Side-chain replacements in a minibinder against a hemerythrin family protein

The target is a hemerythrin family protein from Geobacteraceae, or possibly one domain of it: MAVGWQDNLSIGVLEVDIQHKLLFDKFNSFLNAYAADGNTDQTLQMFWFLEAYAVTHFNEEEKLMLQAGYPALPAHRQKHQAFIDQINQLKERLKVEGLNQALVTAMTSFITSWLIQHISTEDRAIGDFINKRPAGYVSA

The starting minibinder is: QEFREELRYFRAEYLPEFRREFKRQYRARGGSGRSGEEFRRELRRRESNFFRRYEEFLRAVLEFERAN

Folding the sequences together gives this model.
């Protein structure tokens, strides 16, 4: 089950909103590759790329929070770590089982629900904080 | 070629949206009464900066991927 970006997921920080859109694109690309080609090296590489993209995105978000003086940065960073820990558990299954439908279903259920919940709640709080400040605080 | 294809995809699919949202934000900051040349200069500056940052971001993604 693929989940696309919806405009109500915007947090009002342009660069972050676009990174979030790209994250959904990379996840959907992985799902499409699995549906077409199954457990191939190319499909596995798309999952590794998705992980790399997510981790790098979290690092950029945390830099933004630090630069903006976002007071809940430590709690937000813990949410990012919890995602990474869950991804690592799925990766251990992947190493043992290879990609299969049960594992892809578990990945889809976790990643889509986590992303939507996290963006809609924790990331939106970042946007609310930044957008109450003068324009240009995070532009450069 | 993955890097080049990702940049091409970003330019084709996301820069138009960036421009649309930038215009919305520019109007909200009271810029709607400014000259069209000033708007286009600021858009070009902001867009170029964002594209450069995305290029740096993508390099970091690929570096992380290779380390893991």
């Amino acid at each position: 089950m693929a989940v696309g970006w919806q405009d109500n997921l915007s947090i009002g920080v342009l660069e972050v909103d676009i990174q979030h859109k790209l994250l959904f694109d990379k996840f959907n690309s992985f799902l499409n590759a699995y549906a077409a080609d199954g457990n191939t090296d190319q499909t596995l590489q798309m999952f590794w790329f998705l992980e790399a993209y997510a981790v790098t995105h979290f690092n950029e978000e945390e830099k933004l929070m630090l630069q903006a003086g976002y007071p809940a940065l430590p709690a937000h960073r813990q949410k990012h770590q919890a995602f990474i820990d869950q991804i690592n558990q799925l990766k251990e299954r992947l190493k043992v089982e290879g990609l299969n439908q049960a594992l892809v279903t578990a990945m889809t259920s976790f990643i889509t629900s986590w992303l939507i919940q996290h963006i809609s709640t924790e990331d939106r709080a970042i946007g609310d904080f930044i957008n109450k400040r003068p324009a240009g605080y995070v532009s450069a | 070629q993955e890097f080049r294809e990702e940049l091409r995809y970003f330019r084709a699919e996301y820069l138009p949206e960036f421009r649309r949202e930038f215009k919305r934000q520019y109007r909200a900051r009271g810029g709607s009464g400014r000259s069209g040349e000033e708007f286009r200069r600021e858009l070009r500056r902001r867009e170029s900066n964002f594209f450069r940052r995305y290029e740096e971001f993508l390099r970091a993604v690929l570096e992380f991927e290779r380390a893991n």

All structures and binding effects described here are computed predictions, and none has been measured.

1. The first candidate carries p.Phe57Asp, in the binder's second helix, where phenylalanine lies against target Gln19, Tyr53, Thr56, His57 and Glu60. It outperforms the starting design in silico and becomes the parent, the design to beat. The binder shifts, and Asp57 forms a salt bridge with target Lys63, despite sitting near the like-charged Glu60. That bridge may help, but contacts also come and go elsewhere, so the new position could matter as much.

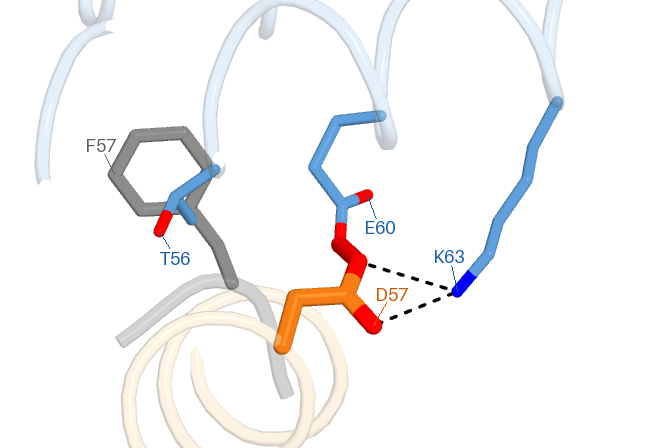
Close-up of p.Phe57Asp near target Thr56, Glu60 and Lys63, with the old binder laid onto the new pose, the old side chain gray, the new one orange and target residues blue. Here and below, any dashes link polar atoms that lie close in one sampled model; the text counts only contacts that most of the models share.

2. Next is p.Glu6Asp, in the first helix. The glutamate forms a salt bridge with target Lys26 and a hydrogen bond with Tyr53. Predicted binding is essentially unchanged, and the parent stays. The shorter aspartate only grazes target Phe49 and Tyr53, which suggests that neither polar link is essential.

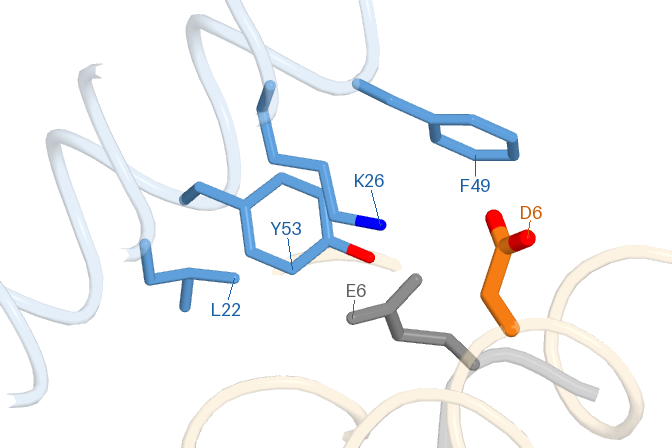
The p.Glu6Asp site, with target Leu22, Lys26, Phe49 and Tyr53.

3. This candidate combines p.Glu21Leu and p.Glu65Asp. Binder Glu21 rests on target Leu14, while Glu65 sits near the target's similarly charged Glu51. By the model, the pair is more likely to bind, and both are carried forward. Leu21 touches target Trp5, Leu14 and Ile18, and Asp65 meets Trp48. Better hydrophobic coverage and less repulsion are both plausible, though their shares cannot be separated.

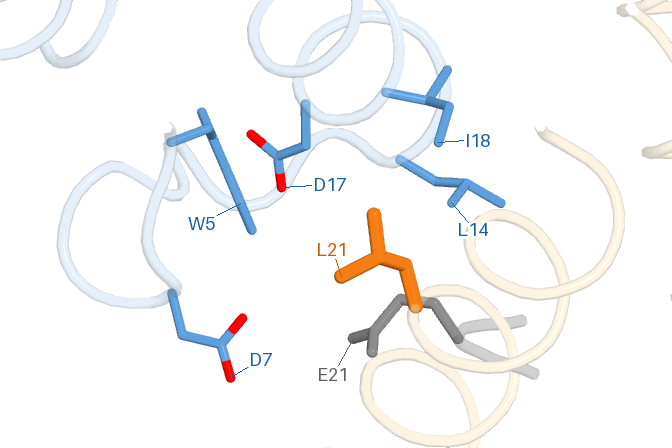
View of p.Glu21Leu beside target Trp5, Asp7, Leu14, Asp17 and Ile18.

4. With p.Arg29Leu and p.Val61Asn, the changes fall on an arginine hydrogen-bonded to target Asn131 and a valine nestled against target Ala52, Val55 and Thr56. The candidate underperforms in silico and is dropped. Leu29 finds no lasting partner, while Asn61 keeps Ala52 and hydrogen-bonds to Thr56. Either the lost arginine bond or a polar amide on a largely nonpolar patch could be responsible.

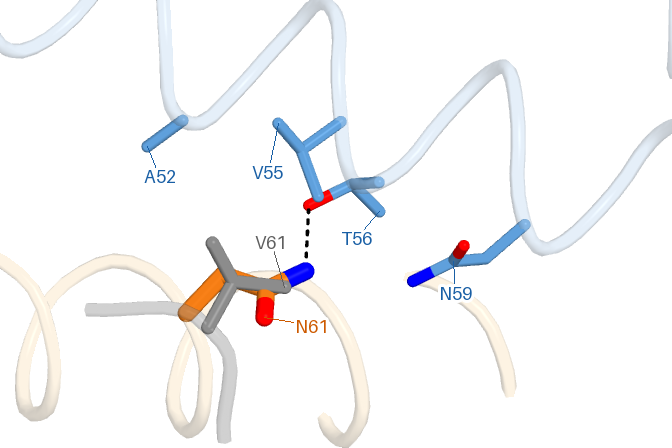
The p.Val61Asn site, with target Ala52, Val55, Thr56 and Asn59.

5. In p.Asp65Val, the residue replaced is an aspartate leaning on target Trp48. The model rates this candidate more likely to bind, making it the new parent. Val65 touches both Trp48 and Phe49 of the target. A nonpolar side chain probably suits these rings better than a carboxylate, which is costly to shield from water.

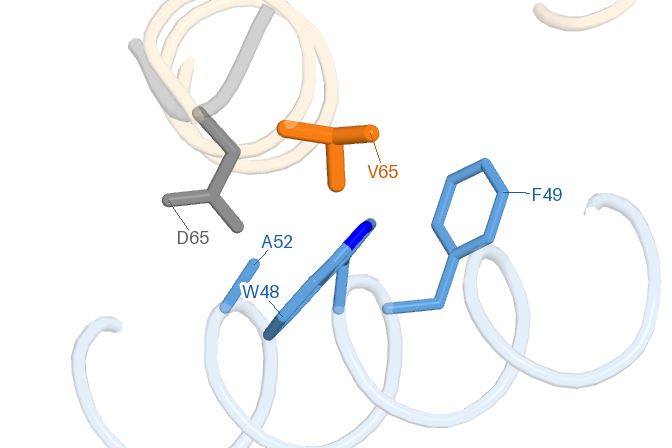
Close-up of p.Asp65Val with target Trp48, Phe49 and Ala52, the old binder laid onto the new pose.

6. The replacement p.Gln25Glu alters a glutamine that hydrogen-bonds to the backbone of target Gly12 and rests on Leu14. It underperforms the parent in silico and is set aside. Glu25 hardly reaches either residue. Glutamine's amide can donate a hydrogen bond to a backbone carbonyl and a charged glutamate cannot, which may explain the difference.

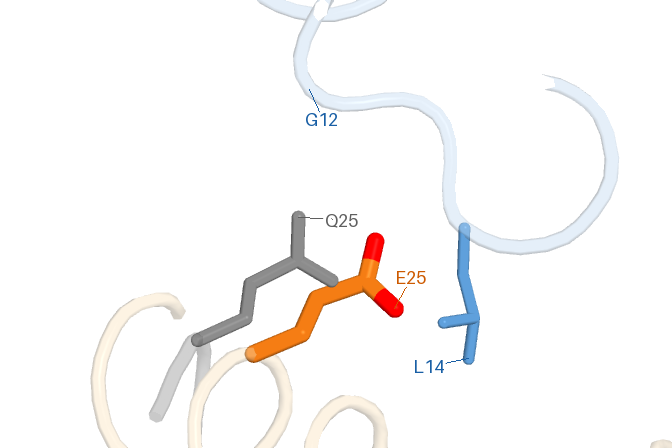
View of p.Gln25Glu next to target Gly12 and Leu14.

7. Now comes p.Phe50Ser, at a second-helix ring lying across target Glu15 and Ile18. This candidate is far less likely to bind, by the model, so the phenylalanine stays. Ser50 makes no sustained contact with the target. The small polar side chain presumably leaves bare the surface that the ring covers.

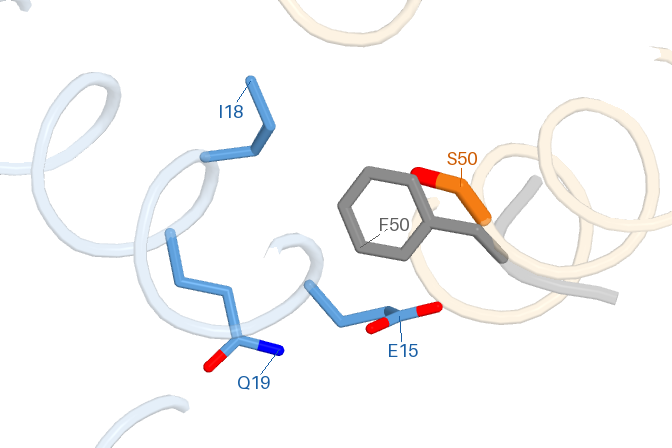
The p.Phe50Ser site, with target Glu15, Ile18 and Gln19.

8. Here p.Gln25Phe accompanies p.Arg53Asn. Binder Gln25 contacts target Gly12 and Leu14, and Arg53 forms a salt bridge with target Glu60 while lying near the positive Lys63. In silico the pair underperforms, and neither is kept. The binder moves, Phe25 settles against target Gly12, Val13 and Leu14, and Asn53 only brushes Glu60. Losing the backbone hydrogen bond, the salt bridge or both may outweigh the added packing.

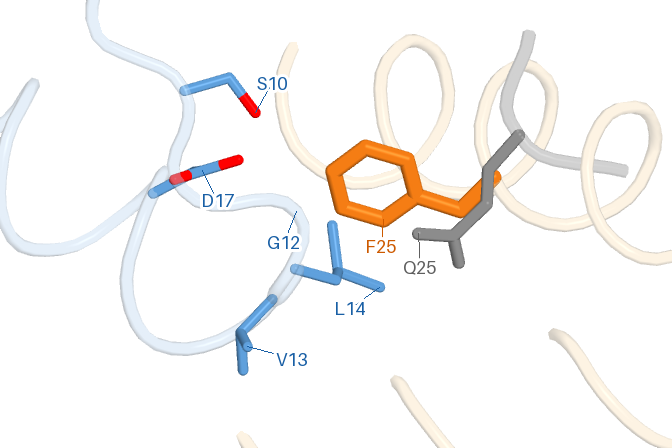
Close-up of p.Gln25Phe among target Ser10, Gly12, Val13, Leu14 and Asp17.

9. Candidate p.Glu17Phe changes a first-helix glutamate that lies along target Lys21. It underperforms by a wide margin in silico and is discarded. Phe17 reaches target Trp5, Ile18 and Lys21, but binder Phe10 and Tyr14 lose Ile18, and binder Phe18 loses Glu15. The ring may crowd its neighbours out of place, and it also removes a charge complementary to the lysine.

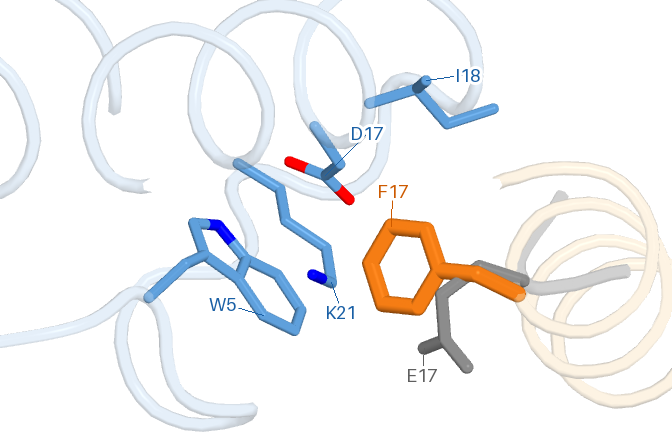
View of p.Glu17Phe with target Trp5, Asp17, Ile18 and Lys21.

10. The tyrosine changed in p.Tyr14Trp touches target Ile18, Lys21, Leu22 and Asp25, hydrogen-bonding to the last. The model finds this candidate much less likely to bind, and the parent stands. Trp14 meets the same four residues without the hydrogen bond, while binder Phe10, Phe18 and Gln25 each lose a contact. The larger ring is probably too bulky here.

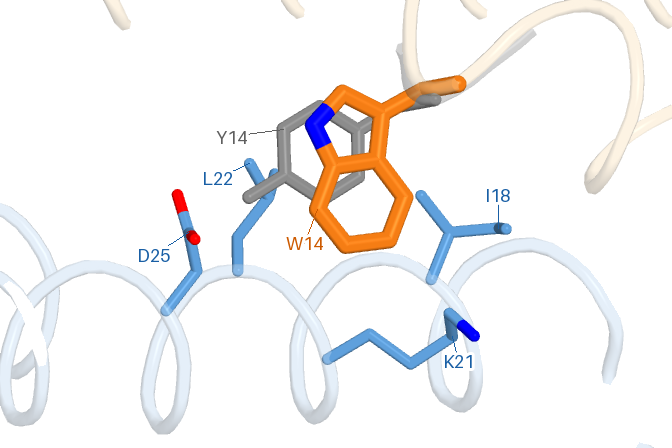
The p.Tyr14Trp site, with target Ile18, Lys21, Leu22 and Asp25.

11. Two second-helix replacements come together, p.Arg46Phe and p.Asp57Pro. Binder Arg46 forms a salt bridge with target Glu15, and Asp57 sits against target Thr56 and Glu60. The candidate underperforms severely in silico and is rejected. The model cannot place it reliably, so there are no new contacts to interpret. Proline may disrupt the helix, and the lost charge pair could also contribute.

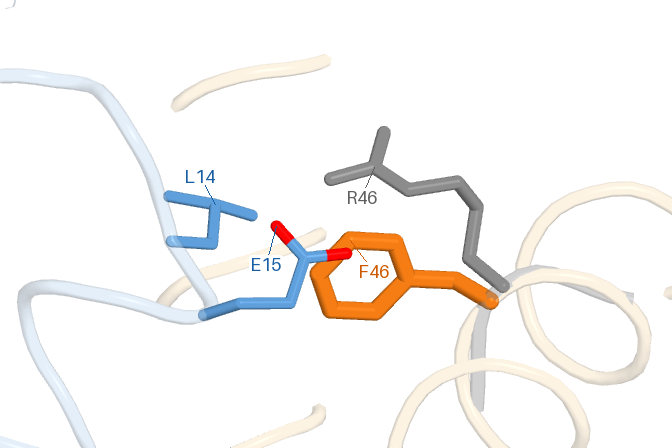
Close-up of p.Arg46Phe near target Leu14 and Glu15, with the variant laid onto the earlier design's pose.

12. This candidate pairs p.Phe10Trp with p.Tyr14Trp. Both original rings touch target Ile18 and Leu22, and Tyr14 also reaches Lys21 and Asp25. By the model it is far less likely to bind, so the parent remains. The tryptophans keep those partners, but the hydrogen bond to Asp25 and several outlying contacts vanish. Since Trp14 alone already causes a large predicted drop, the effect of Trp10 is unknown.

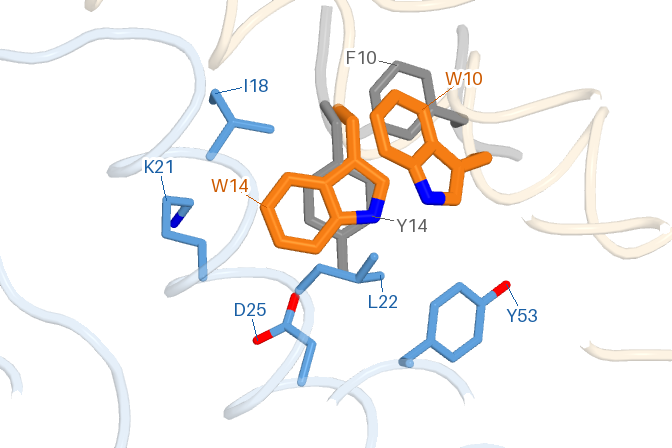
View of p.Tyr14Trp and p.Phe10Trp with target Ile18, Lys21, Leu22, Asp25 and Tyr53.

13. Next, p.Gln1Leu joins p.Tyr14Met. Binder Gln1, in the terminal loop, has no stable partner, while Tyr14 has its four target neighbours and its bond to Asp25. The pair outperforms the parent in silico and takes its place. Leu1 reaches target Gln45 and Phe49, Met14 keeps all four neighbours, and binder Tyr9 now hydrogen-bonds to Asp25. Either replacement could drive the gain. Methionine also lacks tyrosine's hydroxyl, which supports bulk as the trouble with tryptophan.

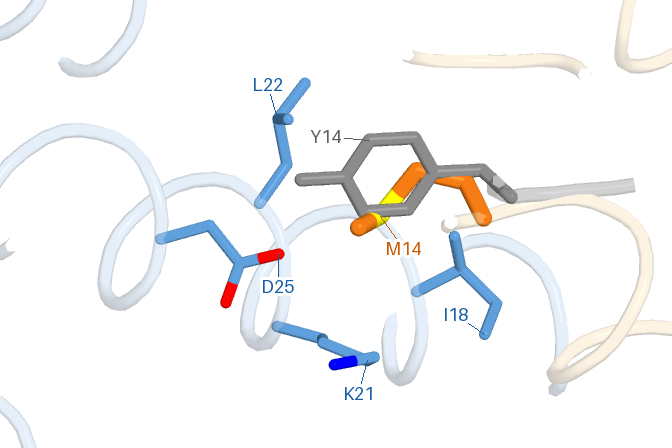
The p.Tyr14Met site, with target Ile18, Lys21, Leu22 and Asp25.

14. In p.Leu1Glu with p.Phe50Met, the outgoing leucine touches target Gln45 and Phe49, and the phenylalanine covers target Glu15 and Ile18. This combination is less likely to bind, by the model, and is not kept. Glu1 comes away from the target, while Met50 retains both partners. The lost terminal packing is a plausible cause, though methionine may also fill the space less well than a ring.

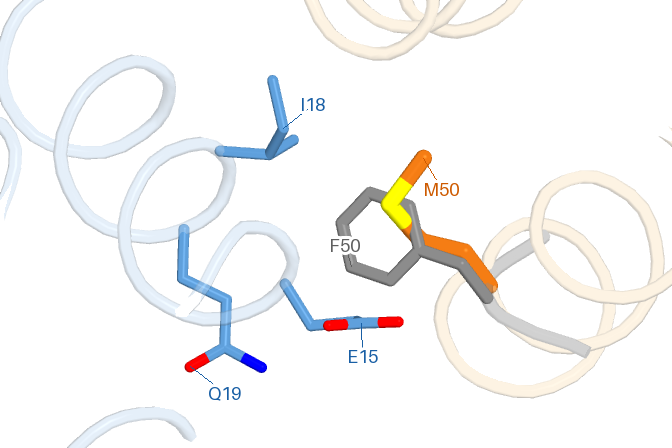
Close-up of p.Phe50Met with target Glu15, Ile18 and Gln19.

15. The replacements here are p.Tyr9Phe and p.Phe22Ala. Binder Tyr9 rests on target Leu22 and hydrogen-bonds to Asp25, and Phe22 touches target Leu14. The candidate draws roughly level in silico, leaving the parent in place. Phe9 retains only packing against Asp25, and Ala22 still reaches Leu14. Neither the hydroxyl at 9 nor the ring at 22 seems essential, although new contacts from binder Arg24 and Arg46 may compensate.

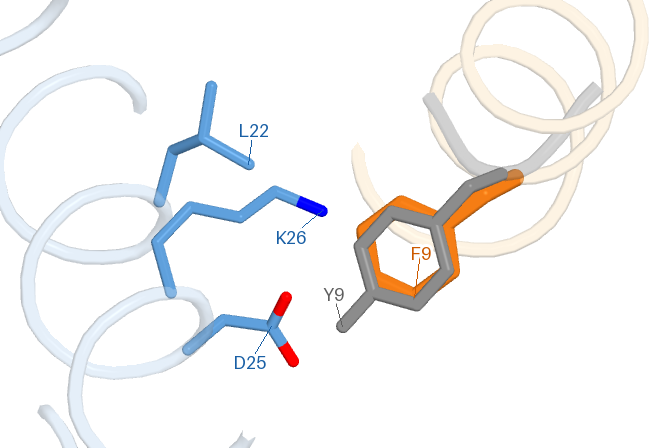
View of p.Tyr9Phe beside target Leu22, Asp25 and Lys26.

16. This candidate combines p.Tyr9Phe with p.Val61Ile. The tyrosine contacts target Leu22 and Asp25, and the valine sits against target Phe49, Ala52 and Tyr53. The model sees no real difference in binding, and the parent is retained. Phe9 only skims the target, while Ile61 keeps valine's three partners. Position 61 apparently has room for another carbon, with no evident benefit.

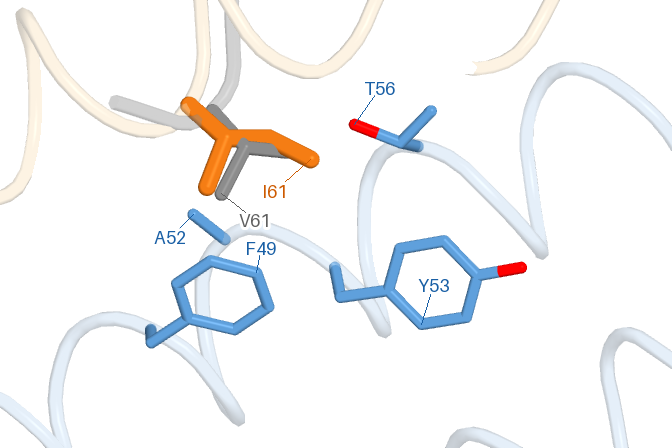
The p.Val61Ile site, with target Phe49, Ala52, Tyr53 and Thr56.

The best design overall is candidate 13, carrying p.Gln1Leu, p.Tyr14Met, p.Glu21Leu, p.Phe57Asp and p.Glu65Val relative to the start. By the model it is far more likely to bind than the starting design, and its interface is predicted with confidence.

Its sequence is: LEFREELRYFRAEMLPEFRRLFKRQYRARGGSGRSGEEFRRELRRRESNFFRRYEEDLRAVLEFVRAN

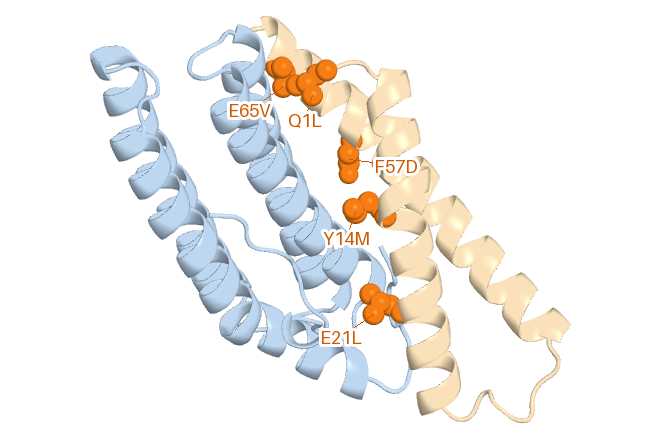
The whole final complex, with the target pale blue, the binder pale orange and side chains that differ from the start as orange spheres.

For this target, the predictions favor nonpolar coverage of two patches. Target Trp5, Leu14, Ile18 and Leu22 are met by binder Phe10, Met14, Phe18, Leu21 and Phe50, with position 50 appearing to need a large hydrophobic side chain. Target Trp48, Phe49 and Ala52 are met by binder Leu1, Leu58, Val61, Leu62, Phe64 and Val65. There, valine is preferred to aspartate at 65, and valine or isoleucine seems to fit at 61.

Around those patches, the predictions favor binder Gln25 for the target's Gly12 backbone, Glu17 beside target Lys21, and aspartate over phenylalanine at 57. Binder Arg29, Arg46 and Arg53, facing target Asn131, Glu15 and Glu60, are sensible to keep, although none is tested alone. Positions 6, 9 and 22 look more forgiving.

The predictions argue against tryptophan at binder position 14, phenylalanine at 17, glutamate at 25 and serine at 50. Less certainly, since they come from paired changes, they also discourage proline at 57, asparagine at 61 and glutamate at 1.